Designing an antibody against a bacterial ferredoxin-type protein

The target is a bacterial 4Fe-4S ferredoxin-type domain-containing protein.

Target sequence: MTDQNPKPDVSEEKPEKAEVKNEPKAKYQYDGKTPPLNIFLHWCKACNICIAFCPHKVLEPDRDGKPILVHPEKCTQCAMCWLHCPDFAITSNYK

Starting antibody Fv, numbered sequentially along each chain: VH: QVQLVQSGAEVKKPGASVKVSCKGSGYDITYRFTHWVRQAPGQRLEWIGEIFKLYDIEKYNQKFKGRVTLTVDISASTAYMELSSLRSEDTAVYYCARDLYRNSPAIWGQGTLVTVSS VL: DVVMTQSPLSLPVTPGEPASISCRSSQSFLDSDYSNYFNWYLQKPGQSPQLLIYGASNRASGVPDRFSGSGSGTDFTLKISRVEAEDVGVYYCMQADRDTDTFGQGTKVEIK

The two are predicted to dock like this:
Amino acid sequence: MTDQNPKPDVSEEKPEKAEVKNEPKAKYQYDGKTPPLNIFLHWCKACNICIAFCPHKVLEPDRDGKPILVHPEKCTQCAMCWLHCPDFAITSNYK
Amino acid sequence: QVQLVQSGAEVKKPGASVKVSCKGSGYDITYRFTHWVRQAPGQRLEWIGEIFKLYDIEKYNQKFKGRVTLTVDISASTAYMELSSLRSEDTAVYYCARDLYRNSPAIWGQGTLVTVSS
Amino acid sequence: DVVMTQSPLSLPVTPGEPASISCRSSQSFLDSDYSNYFNWYLQKPGQSPQLLIYGASNRASGVPDRFSGSGSGTDFTLKISRVEAEDVGVYYCMQADRDTDTFGQGTKVEIK
């Protein structure tokens, strides 16, 4: 047979029924071209929360203190930035 | 290794325009500011402007507003500065620079001498 | 309109001795983390500027620890604890406000 993945041999979920629940998304990976976030700078009031809360330092401030996406490759779609934005200025660009 | 390589020296007549290129390598120009700074002979550094193409952010030193146009060609990883209506006081070395922190100039190109003379 | 004033404008130094350059801004630009948008650059003879210090006190990558920056508000200082021959050139301070970057007039450091 083919090569075996060394990952733990975990019992897989039982795929029996189509239940209405949030299916897990595939793990996000940056595709090298689509920005992982949309930032509506017009709405932003430069509170710095998204910059401070990003665990991977994806965002840096511009001159007005507004978030600039500088490390798209480090984004994990963890939602810390858009869930805590009081101005609702950040959305995910991952479907 | 981040590197900025600029186009060669230019000699222009008063009233003409010049377009200086700045090719960036070792990073994605889409996600960084590119600054332009000049230095006339024997004088201090003078900031011209900045561009961040992803969000169409452009800021210009008011001294140059109306004469300077900054653009970025993402597919070529190249930034451009065009200065029009040249005068003799525009004779300077023109630098491009990539930001590092708070969108301030940090990593600089080698400079492009622009000489404006009749 | 921010004006950056450096002192001294010319600084002859003896290798091995300390050196100090001050810079005063006509307007304070403070943010909530007490970092200023304030940098120091060195332009060695015939070279492009290179970043030494950002955010008033942070050394850029590859900058020797003999360089240090300090200050806040309108008054900033660059110190070289022991000057070396390769430290000659023109030192510029710079402040970034919301609209512009403004450079000081430069301090020429040279071996006497």
């Amino acid at each position: 047979m083919t090569d075996q993945n060394p990952k733990p041999d975990v019992s897989e979920e039982k795929p029996e029924k189509a239940e209405v629940k949030n299916e897990p998304k595939a793990k996000y990976q940056y595709d090298g071209k689509t920005p992982p976030l949309n930032i509506f700078l017009h709405w932003c009031k430069a509170c710095n929360i998204c910059i401070a809360f990003c665990p991977h330092k994806v965002l840096e401030p511009d001159r007005d203190g507004k978030p600039i996406l500088v490390h798209p490759e480090k984004c994990t779609q963890c939602a810390m930035c858009w869930l805590h934005c009081p101005d609702f200025a950040i959305t995910s660009n991952y479907k | 290794q981040v590197q900025l390589v600029q186009s060669g020296a230019e000699v222009k007549k008063p009233g003409a325009s010049v377009k200086v290129s700045c090719k960036g390598s070792g990073y994605d120009i889409t996600y960084r500011f590119t600054h332009w700074v000049r230095q006339a002979p024997g004088q201090r550094l003078e900031w011209i402007g900045e561009i961040f193409k992803l969000y169409d952010i452009e800021k210009y030193n008011q001294k140059f507003k109306g004469r300077v146009t900054l653009t970025v060609d993402i597919s070529a990883s190249t930034a451009y500065m065009e200065l029009s209506s040249l005068r003799s006081e525009d004779t300077a070395v023109y630098y491009c620079a990539r930001d590092l922190y708070r969108n301030s100039p940090a990593i600089w190109g080698q400079g492009t001498l622009v000489t404006v003379s009749s | 309109d921010v004006v950056m004033t450096q002192s001294p404008l010319s600084l002859p130094v003896t290798p091995g001795e300390p050196a100090s350059i001050s810079c005063r801004s006509s307007q304070s630009f403070l943010d909530s983390d007490y970092s200023n948008y304030f940098n120091w650059y060195l332009q060695k003879p015939g070279q492009s500027p290179q970043l030494l210090i950002y955010g008033a006190s942070n050394r850029a990558s590859g900058v020797p620890d003999r360089f240090s920056g300090s200050g806040s508000g309108t008054d900033f200082t660059l110190k070289i604890s022991r000057v070396e021959a390769e430290d000659v050139g023109v030192y510029y301070c710079m402040q970034a406000d919301r609209d512009t970057d403004t450079f000081g007039q430069g301090t020429k450091v040279e071996i006497k």

Every structure and binding outcome described here is a computational prediction, not a measurement.

What does heavy F52Y do to the starting design, our first reference? Heavy F52 lies against target I68.

Result: The edit is predicted to boost binding, and this variant becomes the reference. The tyrosine stays against I68 and hydrogen bonds to the backbone of target L69, so its hydroxyl probably adds an anchor without sacrificing packing. Nearby, heavy L54 now touches target P35, and heavy Y55 bonds to the backbone of target L37.

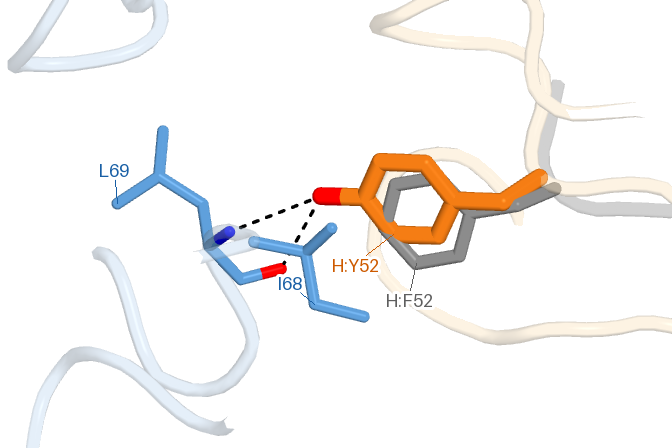
Heavy F52Y beside target I68 and L69, with the old side chain gray, the new one orange and target residues blue. The close-ups each come from a single predicted structure, whose polar contacts are dashed; the description keeps to bonds found in a majority of the models.

What happens with heavy E50R and light D101W together? Both original residues form salt bridges with target R63.

Result: Predicted binding is greatly reduced, and the reference stands. No reliable bound arrangement emerges, but removing these acids and placing a positive charge near R63 plausibly makes the site inhospitable to it.

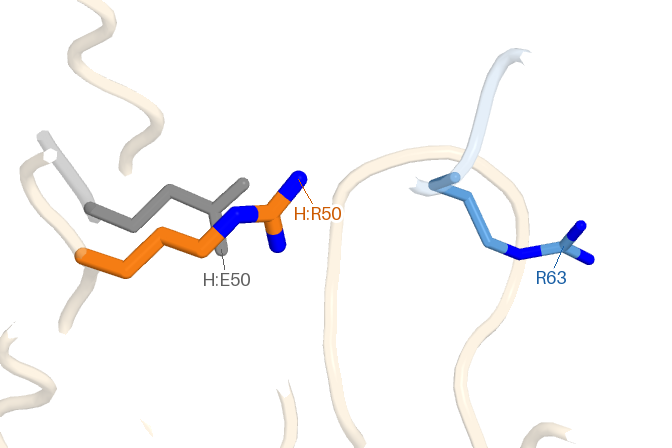
Heavy E50R with target R63.

How do heavy T30R and heavy I57K fare? T30 has no lasting contact, while I57 rests on target L41.

Result: The variant outperforms the reference in silico, and both edits carry forward. Heavy R30 hydrogen bonds to the backbone of target K33, and heavy K57 forms salt bridges with target D62 and D64. Longer reach and complementary charge may both help, though their contributions cannot be separated.

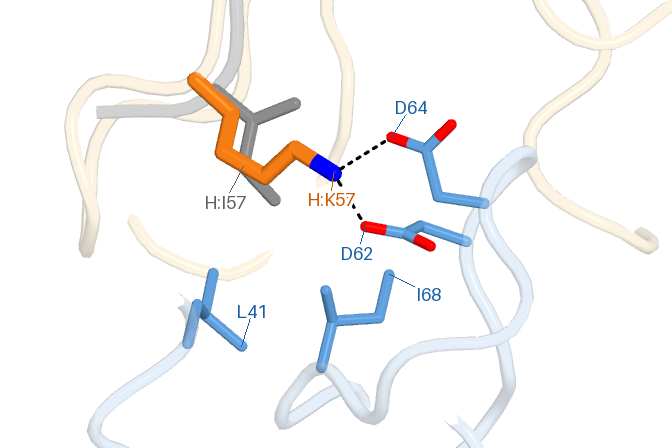
Heavy I57K with target L41, D62, D64 and I68.

What follows from heavy Y101E and heavy S104T? Neither original residue consistently touches the target.

Result: Predicted binding is essentially unchanged, so neither edit is kept. Heavy E101 meets target E60, heavy T104 stays unengaged, and heavy K57 gains packing against target D62. Repulsion between the glutamates may offset the added contact.

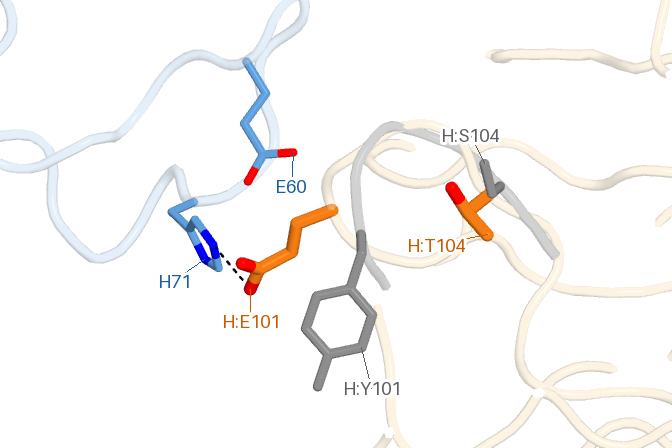
Heavy Y101E and S104T with target E60 and H71.

What is the effect of light T100S? The threonine makes a backbone hydrogen bond to target R63.

Result: The edit is predicted to be neutral and is not adopted. Serine preserves the bond, as expected for an interaction that does not need threonine's methyl group.

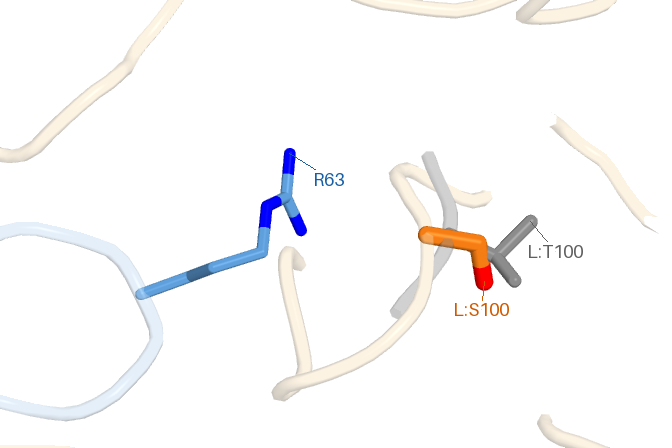
Light T100S with target R63.

How does the design respond to heavy R102H and light D33H? Heavy R102 only grazes target E60 and P61, and light D33 has no regular partner.

Result: The variant performs about as well as the reference in silico and is set aside. Heavy H102 has no persistent contact, while light H33 hydrogen bonds to the backbone of target A46. These interactions may be minor, or the changes may cancel.

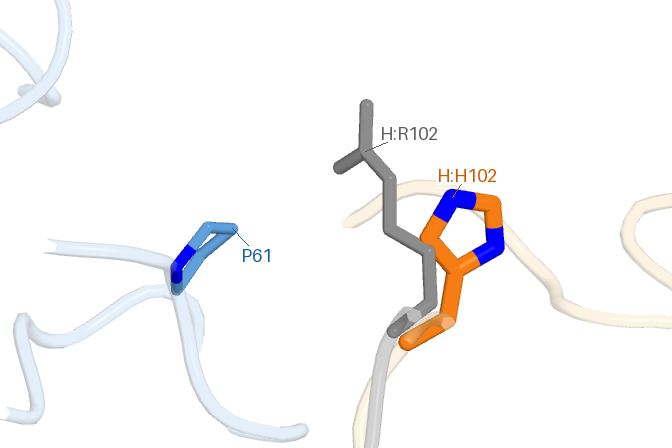
Heavy R102H with target P61.

What about heavy N103R, light F29Y and light D101T? Heavy N103 brushes target R63, light F29 is unengaged, and light D101 forms a salt bridge with R63.

Result: The combination is predicted to be neutral, leaving the reference in place. Light T101 hydrogen bonds to R63, and light Y29 remains unengaged. Heavy R103 and K57 pack against target D62 as heavy F33 leaves it, and heavy Y55 meets target I68. A neutral polar partner for R63 seems tolerable at light 101, at least in this company.

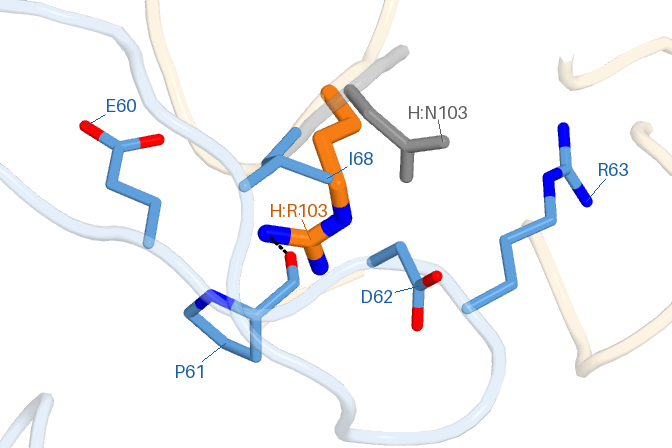
Heavy N103R with target E60, P61, D62, R63 and I68.

What do heavy E50W and light T100W do together? Both original residues hold target R63, E50 by a salt bridge and T100 by a backbone hydrogen bond.

Result: The pair is predicted to be strongly deleterious and is discarded. Heavy W50 makes no stable contact, and light W100 only skims R63. Although heavy N103 and light A96 now engage R63, heavy K59 leaves it, heavy F33 loses target D62, and heavy Y52 loses its bond to target L69. Lost charge pairing and added bulk probably disturb the surrounding interface.

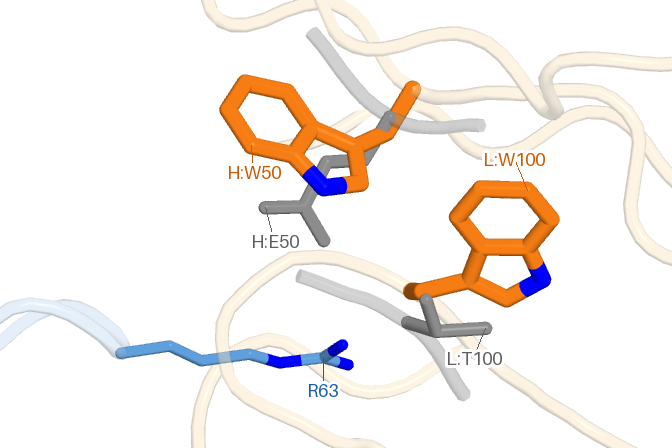
Light T100W and heavy E50W with target R63.

What happens with light Y34G? The tyrosine lies against target D64 and hydrogen bonds to the target backbone at R63, D64 and G65.

Result: Predicted binding is about the same, and the reference keeps its tyrosine. Glycine gives up those contacts, while heavy N103 gains packing against target D62. Even a well-connected side chain can apparently contribute little overall.

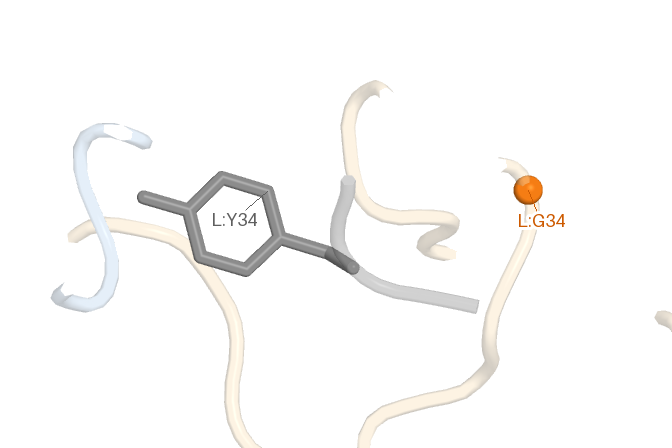
Light Y34G, with the old binder laid onto the new pose and no target residue close enough to draw.

How do heavy Y52T and light Y34T fare? Heavy Y52 engages target I68 and the L69 backbone, while light Y34 contacts target R63 through G65.

Result: The variant underperforms by a wide margin in silico and is dropped. Its placement is too uncertain to assign contacts. Since light 34 tolerates glycine, losing the ring at heavy 52 is the likelier cause, though that edit is not tested alone.

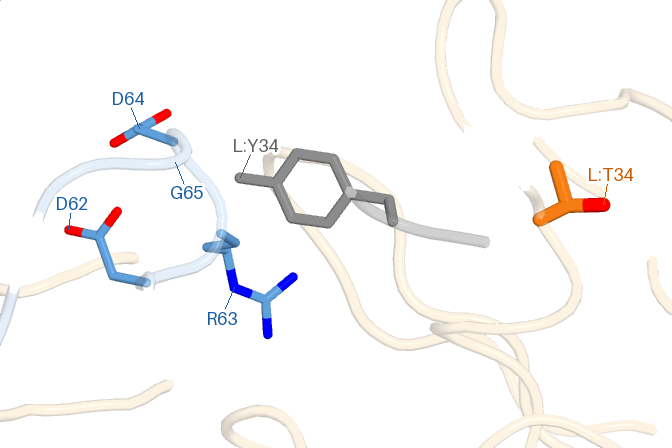
Light Y34T laid onto the earlier design's pose, with target D62, R63, D64 and G65.

What comes of heavy Y52F, heavy Y55A and light R98Y? Heavy Y52 contacts target I68 and L69, heavy Y55 covers target I39 and L41, and light R98 packs and forms a salt bridge with target D64.

Result: These edits are predicted to diminish binding sharply, and none is kept. The model gives no dependable arrangement. Losing a hydroxyl, hydrophobic cover or a charge pair could each matter.

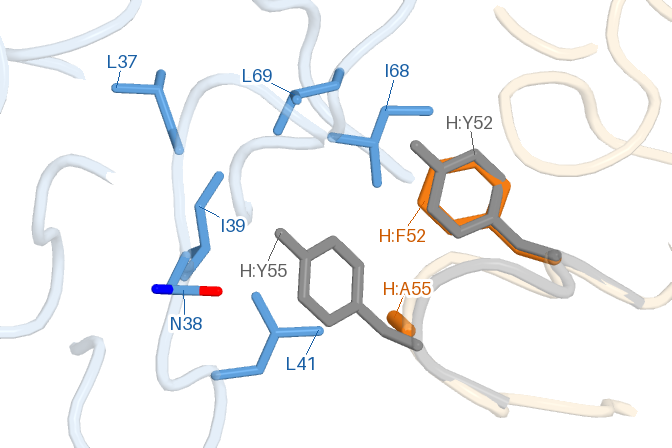
Heavy Y55A and Y52F laid onto the earlier design's pose, with target L37, N38, I39, L41, I68 and L69.

What is the effect of heavy Y52M, light D97W and light R98N? Heavy Y52 engages target I68 and L69, light D97 makes a backbone hydrogen bond to target R63, and light R98 pairs with target D64.

Result: Predicted binding is greatly reduced, so the reference holds. Methionine still touches I68 but lacks the L69 bond. Light N98 trades its salt bridge for a backbone bond to R63, while light W97 and T100 lose their bonds to it. Heavy K59 also sits near the like-charged R63. The cost may be spread across these polar interactions.

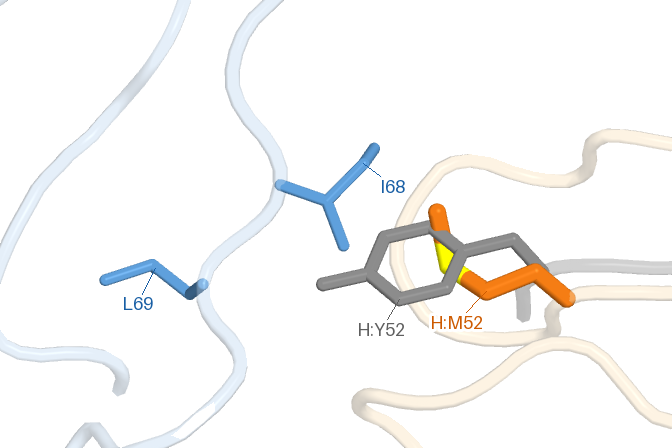
Heavy Y52M with target I68 and L69.

What do heavy F33Y, light D33G and light T100S do together? Heavy F33 rests on target D62 and I68, light D33 is unengaged, and light T100 makes a backbone bond to target R63.

Result: Predicted binding is improved, and all three edits enter the reference. Heavy Y33 retains its packing and adds a hydrogen bond to D62, light G33 stays unengaged, and light S100 preserves its bond. A hydroxyl meeting a carboxylate is a plausible explanation, and T100S alone appears neutral, but a contribution from the light-chain edits cannot be excluded.

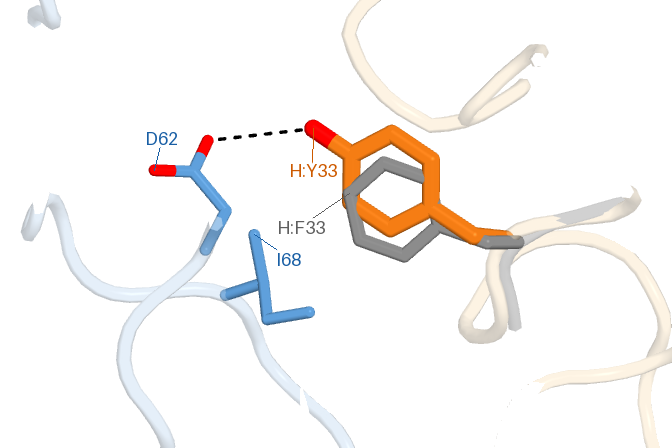
Heavy F33Y with target D62 and I68.

How does heavy L54V fare? The leucine touches target P35 and L69.

Result: The edit is predicted to be deleterious, so leucine stays. Valine keeps P35 but loses L69, and heavy Y31 stops packing against target Y30. Heavy Y55 picks up L69 and a bond to the target L37 backbone, apparently without compensating. Valine is probably too short to span this hydrophobic patch.

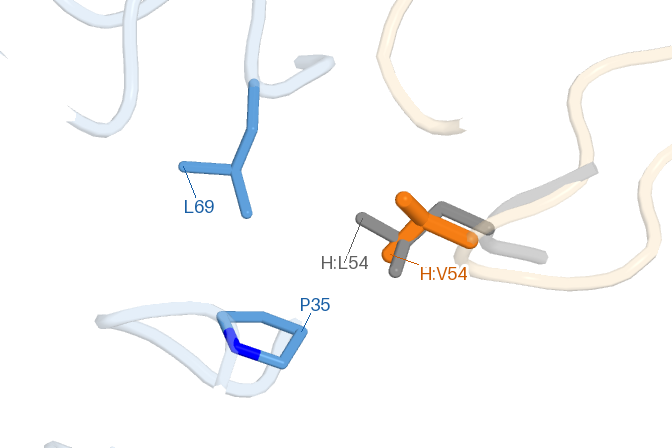
Heavy L54V with target P35 and L69.

What happens with heavy Y33F and light R98E? Heavy Y33 lies against target D62 and I68 and hydrogen bonds to D62, while light R98 now only grazes target R63 and D64.

Result: The variant underperforms in silico and is not kept. Phenylalanine preserves the packing but loses the bond, and light E98 remains in marginal contact. This fits a useful role for the hydroxyl, although a new negative charge near D64 could also be responsible.

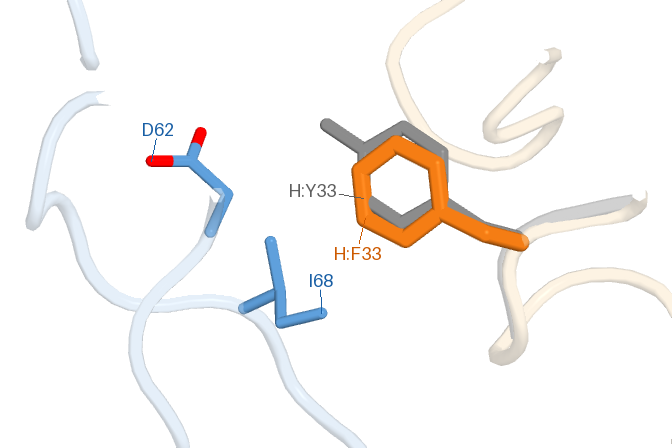
Heavy Y33F with target D62 and I68.

The best design carries heavy T30R, F33Y, F52Y and I57K with light D33G and T100S. Its predicted binding is greatly improved over the start, and its interface is modelled with confidence.

Final sequence: VH: QVQLVQSGAEVKKPGASVKVSCKGSGYDIRYRYTHWVRQAPGQRLEWIGEIYKLYDKEKYNQKFKGRVTLTVDISASTAYMELSSLRSEDTAVYYCARDLYRNSPAIWGQGTLVTVSS VL: DVVMTQSPLSLPVTPGEPASISCRSSQSFLDSGYSNYFNWYLQKPGQSPQLLIYGASNRASGVPDRFSGSGSGTDFTLKISRVEAEDVGVYYCMQADRDSDTFGQGTKVEIK

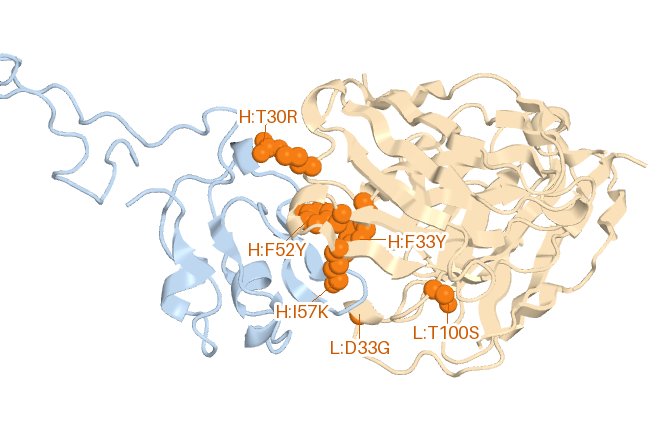
The final complex, with the target pale blue, the binder pale orange and side chains that differ from the start as orange spheres.

Against this target, the predictions favor rings that both pack and hydrogen bond: tyrosines at heavy 33 and 52 rest on target I68 while reaching target D62 and the L69 backbone, respectively. They also favor generous hydrophobic cover, with heavy L54 and Y31 on target P35 and L69, and heavy Y55 on target I39, L41 and I68.

For the polar surface, the favored pattern places lysine at heavy 57 beside target D62 and D64, and arginine at heavy 30 near the target K33 backbone. Target R63 is held by acids at heavy 50 and light 101, where threonine may also serve, and by backbone bonds from light 97 and 100. The predictions argue against shortening heavy 54 to valine, and against combinations that remove the tyrosines at heavy 33, 52 or 55 or replace the partners of R63 with bulky or positive side chains.